Point mutants of a minibinder against chemotaxis protein CheX

Target, CheX from a Chloroflexota bacterium: MKAEFVNAFLTPALDVWKKELGQDLTYNGAHSMSGTFTTEDLTAIIGVTGGLKGNVFYELSNATALAVAGVMCGTTFEELDEVGMSAIGELANIITGNATIELAAAQYVCDISPPVLLSRGAHISVTNPQIRASFESAIGAMSIRIGLTEAAARQAA

Starting binder: DKRPVEVLKEILRMYFNGASEEEIEEYAKKEFSTFSREQLREAYKMLENASPSIRSYFRFLIELVESLL

Backbone model:
């Protein structure tokens, strides 16, 4: 996986976190990953198609998800209900949307799917190489797992 | 008596589930018309404190609450 695919998410993550949540997000580095992993408490999954294909995973603890949803919605969440989960999906959607603008500038024109929310840990098996970028802020940590590959050239049938 | 937070969370639920602006506006007009001035101020505070993306989408709700105050 090319570093530019991961790098396309770094500035959008920092900028969106600051703009939407009023908090500085600190990037703590990235690690190559492969195979099966167990998700954290809440995961937003966005599919990517077009010039690149694969998935992007946004992972938060329950405590961080409650804090983020509270800031986004202007109220306090005691439990992560449907509205709170949807707010996390919207944040992921905004970050990924901005990342696709950067990818398009690098000549990878992509479409994204609506986010899918997992509210419990799950075993995820992926065939694509992944990189996990870790971040933290005053209201909690977040990670982005990026499993994107270039789409194969097509032969006319 | 509905609390302002409960009504605004229902509006957010409608938004996230793809309800039209017309559906959201109709619901909001109905519910806000039953609010006291204190309830309207609480709704305004919640809407004003939401993140920019949510505030931008719900500008018509902010204007509606302002018109009732």
């Amino acid at each position: 996986m090319k570093a530019e695919f991961v790098n396309a998410f770094l500035t959008p993550a920092l900028d969106v976190w600051k703009k939407e949540l009023g908090q500085d997000l600190t990037y703590n580095g990235a690690h190559s990953m492969s195979g099966t992993f167990t998700t954290e408490d809440l995961t937003a999954i966005i599919g990517v198609t077009g010039g690149l294909k694969g998935n992007v995973f946004y992972e938060l603890s329950n405590a961080t998800a409650l804090a983020v949803a509270g800031v986004m919605c202007g109220t306090t969440f005691e439990e992560l209900d449907e509205v709170g989960m949807s707010a996390i999906g919207e944040l992921a959607n905004i970050i990924t949307g901005n990342a696709t603008i950067e990818l398009a500038a690098a000549q990878y024109v992509c479409d994204i799917s609506p986010p899918v929310l997992l509210s419990r840990g799950a075993h995820i098996s992926v065939t694509n190489p992944q990189i996990r970028a870790s971040f933290e802020s005053a209201i909690g940590a977040m990670s982005i797992r990026i499993g994107l590959t270039e789409a194969a050239a097509r032969q006319a049938a | 008596d509905k609390r302002p937070v409960e009504v605004l969370k229902e509006i957010l639920r409608m938004y996230f589930n793809g309800a039209s602006e017309e559906e959201i506006e109709e619901y909001a007009k109905k519910e806000f018309s039953t609010f006291s001035r204190e309830q309207l101020r609480e709704a305004y505070k919640m809407l004003e404190n939401a993140s920019p993306s949510i505030r931008s989408y719900f500008r018509f709700l902010i204007e509606l609450v302002e018109s009732l105050l």

All structures and changes in binding were predicted by computation, and none was confirmed by measurement.

Mutant 1. Leu12Trp replaced a leucine in the binder's first helix that packed against target Cys73 and Val83. With it introduced, the predicted verdict for binding was a large impairment, and the starting design remained the parent. The tryptophan touched the same residues, while target Glu82 traded a hydrogen bond with binder Asn17 for a salt bridge with binder Arg13. The indole was probably too bulky for this patch.

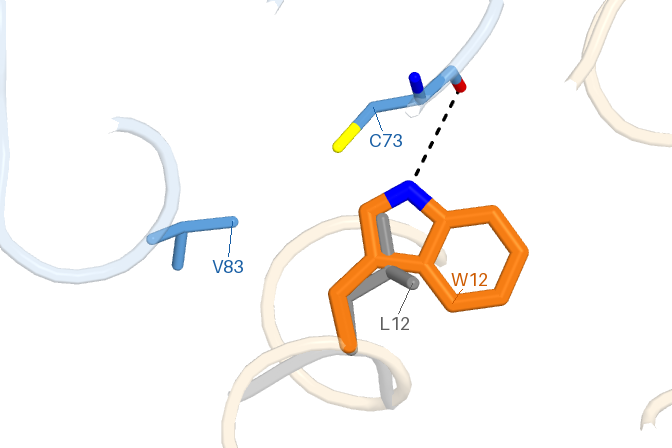
Leu12Trp beside target Cys73 and Val83, with the old side chain in gray, the new one in orange and target residues in blue. The close-ups each come from a single predicted structure, whose polar contacts are dashed; some don't hold up in repeat predictions, and the text doesn't count them.

Mutant 2. Ser53Thr altered a helix 4 serine that hydrogen-bonded to target Glu20 through both backbone and side chain. Affinity was predicted to increase, and this mutant became the parent. Threonine kept those bonds and also reached target Ile94, while binder Lys9 gained contact with target Val83. The extra methyl group likely added nonpolar packing without sacrificing the hydroxyl.

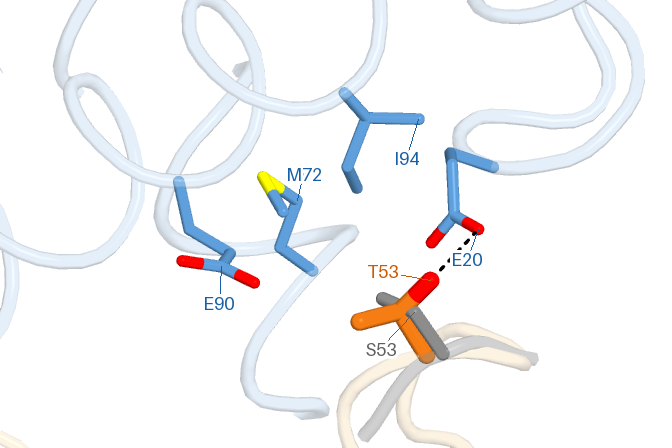
Ser53Thr with target Glu20, Met72, Glu90 and Ile94.

Mutant 3. Ser51Val changed a loop serine that lay against target Glu20 and Met72, with a side-chain hydrogen bond to the first and a backbone-to-backbone bond to the second. The mutant was modelled as a severely compromised binder and was dropped. It could not be placed reliably on the target. Valine has no hydroxyl to offer the glutamate, and its branched side chain may also have crowded the loop.

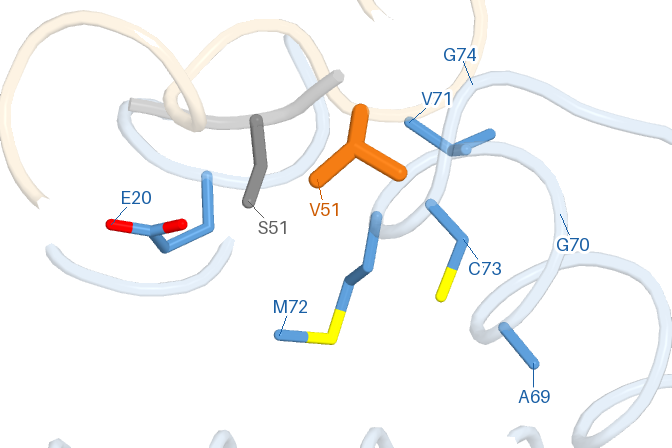
Ser51Val laid onto the parent's pose, near target Glu20 and the stretch from Ala69 to Gly74.

Mutant 4. Asn17Leu replaced a helix 1 asparagine that hydrogen-bonded to target Glu82. As far as predicted binding went, the mutation was detrimental, and the parent stood. Leucine found no stable partner, and binder Lys9 lost contact with target Val83. A nonpolar side chain was presumably a poor substitute for an amide beside a carboxylate.

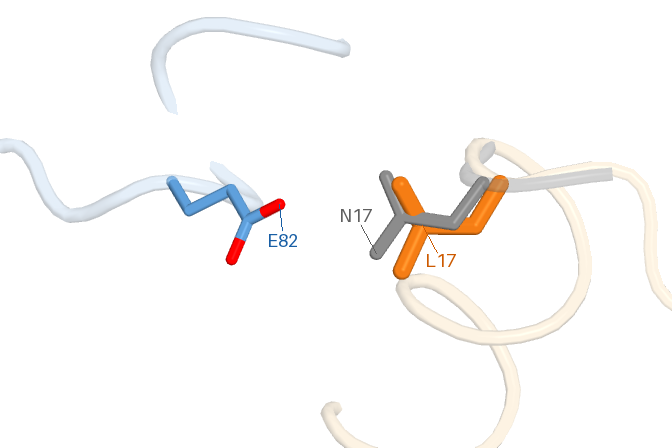
Asn17Leu with target Glu82.

Mutant 5. Phe16Tyr added a hydroxyl to a helix 1 ring that rested on target Ser86. The computed call on binding was strongly unfavorable, so the parent was kept. No dependable arrangement of the complex emerged. The site may need a wholly nonpolar ring, since burying a polar group without a partner is costly.

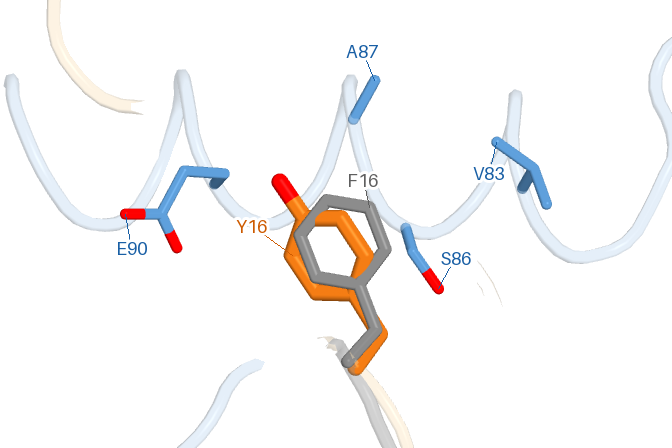
Phe16Tyr laid onto the parent's pose, with target Val83, Ser86, Ala87 and Glu90.

Mutant 6. Ser51Gly removed the loop side chain that bonded to target Glu20 and packed against target Met72. The predicted verdict was impaired binding, and the serine stayed. Glycine made backbone hydrogen bonds to target Val71 and Met72 but no longer engaged Glu20. Binder Phe16 gained target Ala87 and Glu90, whereas binder Lys9, Asn17 and Met46 parted from target Val83, Glu82 and Thr75, respectively. Together with the valine result, this suggested that the serine hydroxyl mattered.

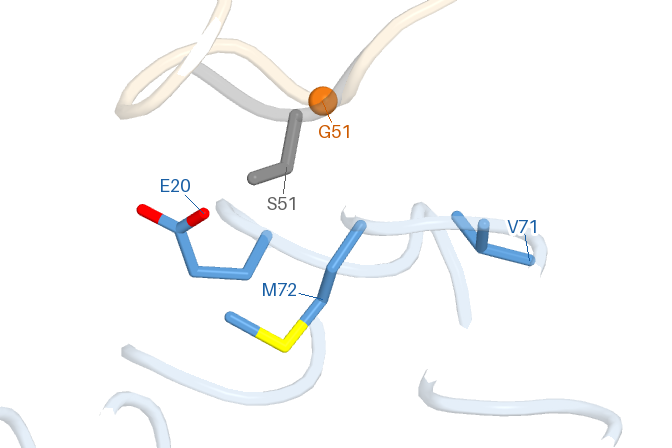
Ser51Gly with target Glu20, Val71 and Met72.

Mutant 7. Ala50Gly took the methyl group from a loop alanine that sat against target Cys73. Affinity was expected to decrease, and the parent was retained. Glycine only grazed target Val71 through Gly74. Binder Phe16 again gained target Ala87 and Glu90, but binder Asn17 and Tyr57 lost their hydrogen bonds to the target, and binder Lys9 left target Val83. The methyl probably filled a small space and helped to steady the loop.

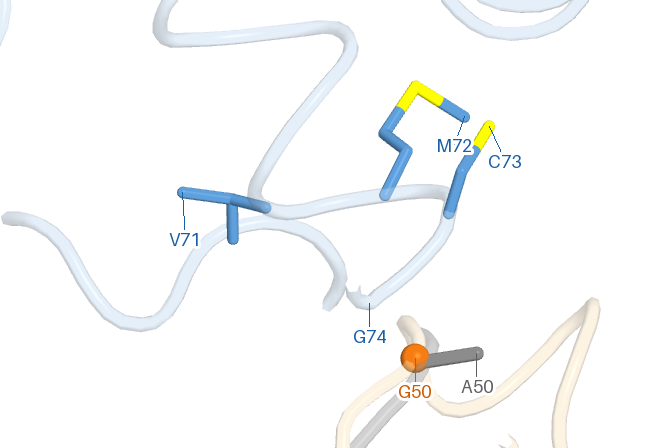
Ala50Gly with target Val71, Met72, Cys73 and Gly74.

Mutant 8. Phe16His put an imidazole in place of the helix 1 phenyl ring that touched target Ser86. In the prediction it behaved as a much weaker binder, and it was discarded. Its position on the target was uncertain. As with tyrosine, a more polar ring seemed unsuited to this site, even though it was still aromatic.

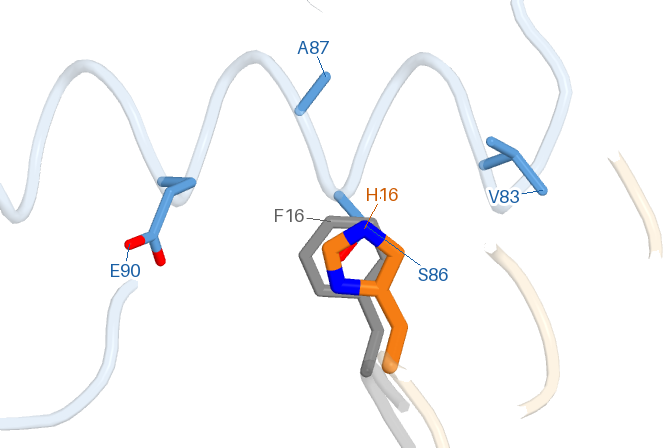
Phe16His with target Val83, Ser86, Ala87 and Glu90.

Mutant 9. Tyr57Arg replaced a helix 4 tyrosine that leaned on target Glu90 and hydrogen-bonded to it. For predicted binding, the mutation was roughly neutral, and the parent did not change. Arginine formed no lasting target contact, despite the opposite charge nearby. Binder Phe16 gained target Ala87, and binder Asn17 lost its bond to target Glu82. The tyrosine's contacts therefore appeared dispensable.

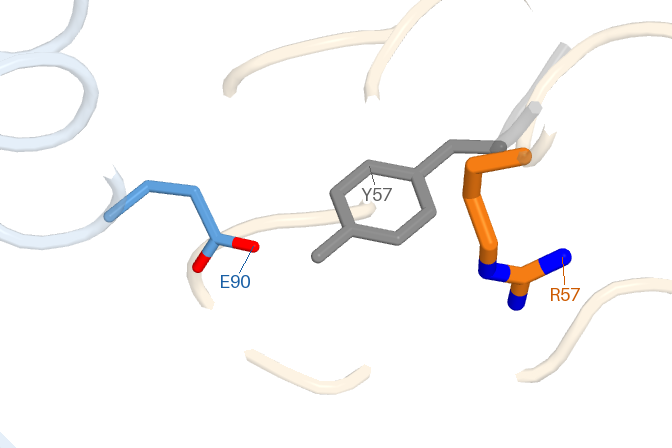
Tyr57Arg with target Glu90.

Mutant 10. Lys9Val shortened a helix 1 lysine that lay along target Phe77 and Val83 and formed a salt bridge with target Asp81. The call on modelled binding was highly unfavorable, and the lysine was kept. The mutant had no well-defined binding mode. Valine probably lacked both the reach for that packing and the charge to pair with the aspartate.

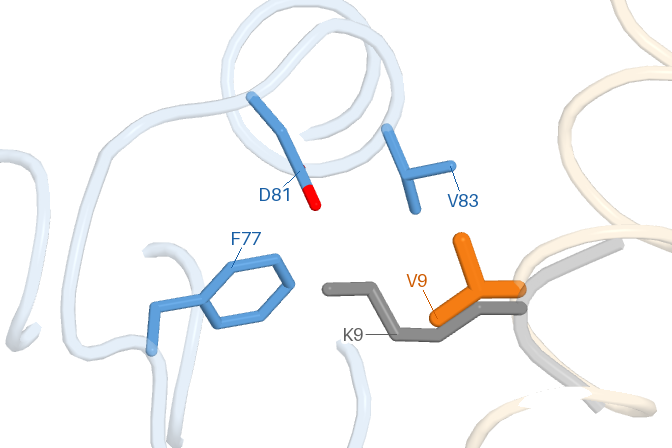
Lys9Val laid onto the parent's pose, with target Phe77, Asp81 and Val83.

Mutant 11. Ala50Phe placed a large ring at the loop position that touched target Cys73. Once it was introduced, the computed verdict was a severe impairment of binding, leaving the parent in place. No trustworthy model of the complex was obtained. The loop ran close to the target backbone, so the ring likely had no room where glycine had been too small.

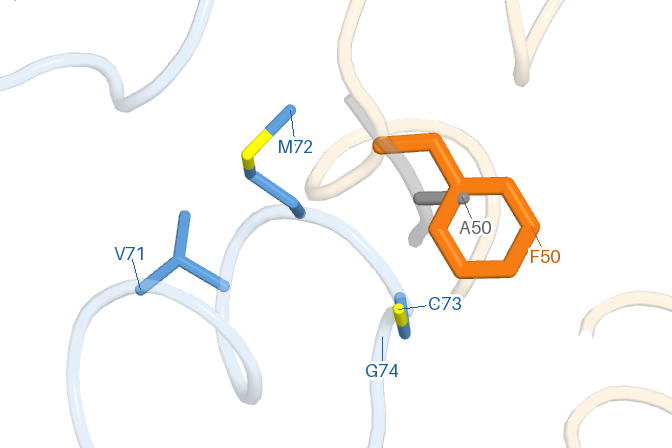
Ala50Phe with target Val71, Met72, Cys73 and Gly74.

Mutant 12. Lys9Phe substituted an aromatic ring for the helix 1 lysine that contacted target Phe77, Asp81 and Val83. Affinity was predicted to fall sharply, and the mutation was not carried forward. The binder could not be positioned with confidence. Any packing between the two phenyl rings apparently could not replace a flexible chain ending in a salt bridge.

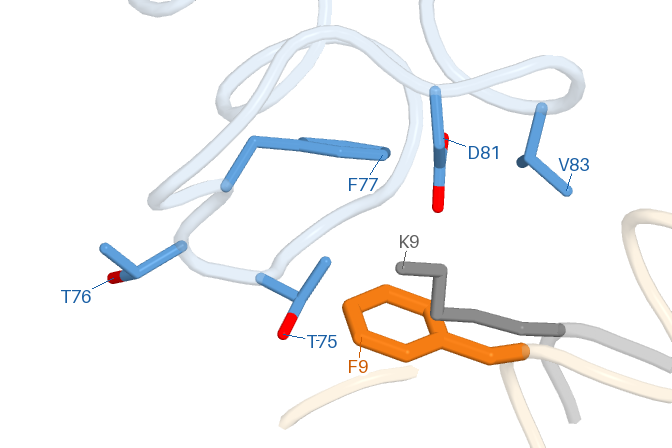
Lys9Phe with target Thr75, Thr76, Phe77, Asp81 and Val83.

Mutant 13. Pro52Phe replaced the proline at the start of helix 4, which packed against target Glu20. The mutant was modelled as an improved binder and became the parent, carrying Ser53Thr with it. Phenylalanine lay against target Lys19 and Glu20, and its backbone hydrogen-bonded to Glu20. Binder Phe16 gained target Ala87 and Glu90, while binder Tyr57 left target Glu90 and binder Lys9 left target Val83. The gain may have come from the ring covering the aliphatic stems of the charged residues, and from a backbone NH that proline lacks.

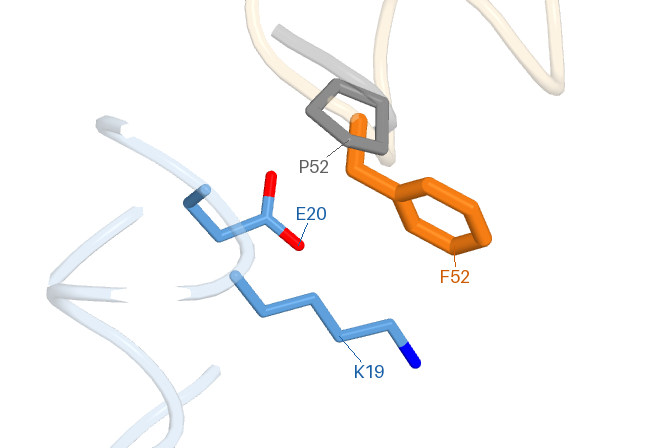
Pro52Phe with target Lys19 and Glu20.

Mutant 14. Val5Leu lengthened a helix 1 valine that only brushed target Thr75. As far as computed binding went, it was very detrimental, and the parent stood. Leucine packed against that threonine, but the backbone bond from binder Phe52 to target Glu20 disappeared. These modest contact changes did not explain so large a drop.

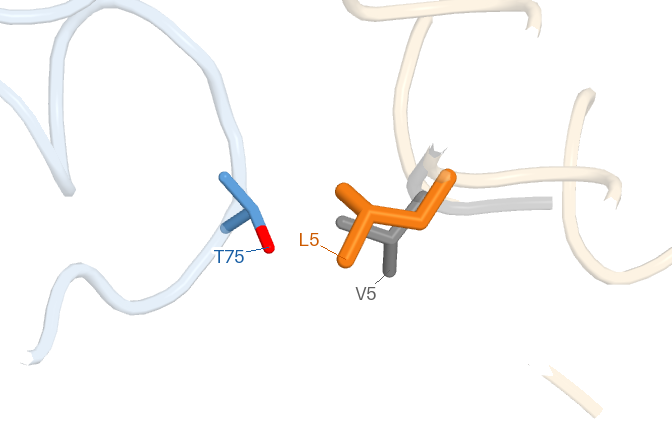
Val5Leu with target Thr75.

Mutant 15. Lys9Arg exchanged one basic residue for another at the helix 1 position that touched target Phe77 and paired with target Asp81. The predicted effect on binding was strongly unfavorable, and the parent was retained. No reliable placement was found. Charge alone was evidently not enough, and with the valine and phenylalanine results this pointed to a need for lysine's slender shape as well.

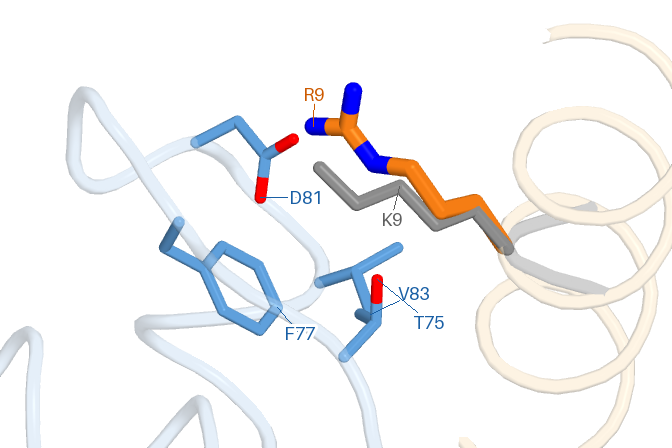
Lys9Arg laid onto the parent's pose, with target Thr75, Phe77, Asp81 and Val83.

Mutant 16. Leu8His changed a helix 1 leucine that had no persistent contact with the target. With it introduced, the predicted verdict for binding was improvement, and the mutation was kept. Histidine hydrogen-bonded to the backbone of target Cys73 and packed against target Thr75. Binder Phe16 also gained target Val83, and binder Met46 gained target Gly74. The imidazole probably helped by satisfying a backbone polar group that leucine could not.

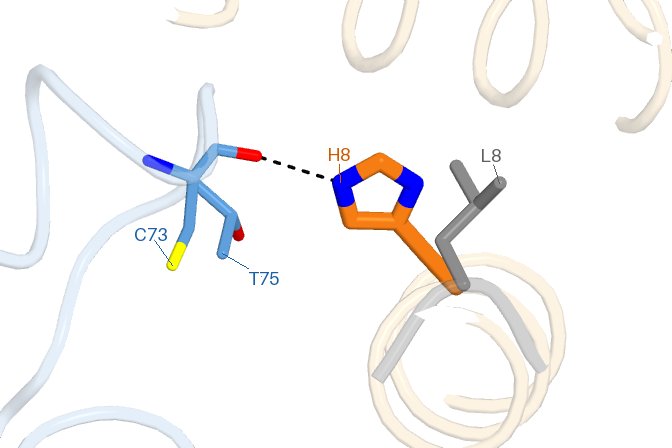
Leu8His with target Cys73 and Thr75.

The best design was Leu8His+Pro52Phe+Ser53Thr. It was predicted to bind far better than the starting design, and its interface was modelled with confidence.

Final binder: DKRPVEVHKEILRMYFNGASEEEIEEYAKKEFSTFSREQLREAYKMLENASFTIRSYFRFLIELVESLL

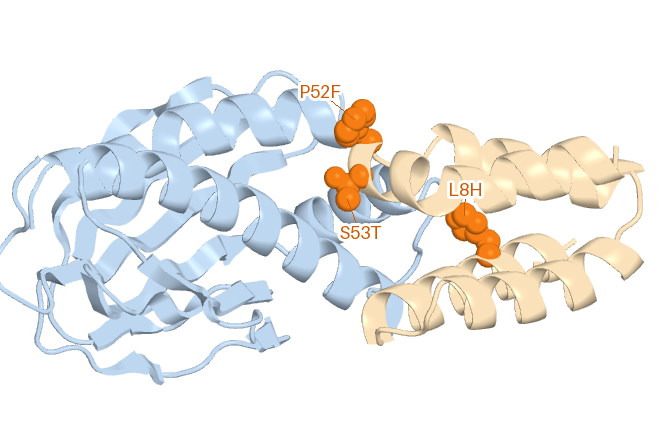
The whole final complex, with the target in pale blue, the binder in pale orange and the side chains of Leu8His+Pro52Phe+Ser53Thr as orange spheres.

On binder helix 1, the predictions favored histidine at position 8 for the backbone of target Cys73, and specifically lysine at 9 for target Phe77 and Asp81. They preferred a moderately sized leucine at 12 against target Cys73 and Val83, and a nonpolar phenyl ring at 16 against target Val83, Ser86, Ala87 and Glu90. Binder Arg13 and Tyr15, along with Met46 in helix 3, also contacted the target in the final model but were never varied.

In the binder loop and helix 4, the predictions favored a small alanine at 50 against target Cys73, phenylalanine at 52 against target Lys19, and hydroxyl side chains for target Glu20, with serine at 51 and threonine at 53. The backbone bond from Phe52 and the contact from Thr53 to target Ile94 did not persist in the final model, so neither appeared essential.

The predictions argued against extra bulk at binder positions 5, 12 and 50, glycine at 50 or 51, polar rings at 16, nonpolar replacements at 17 and 51, and every tested substitute for Lys9, even arginine.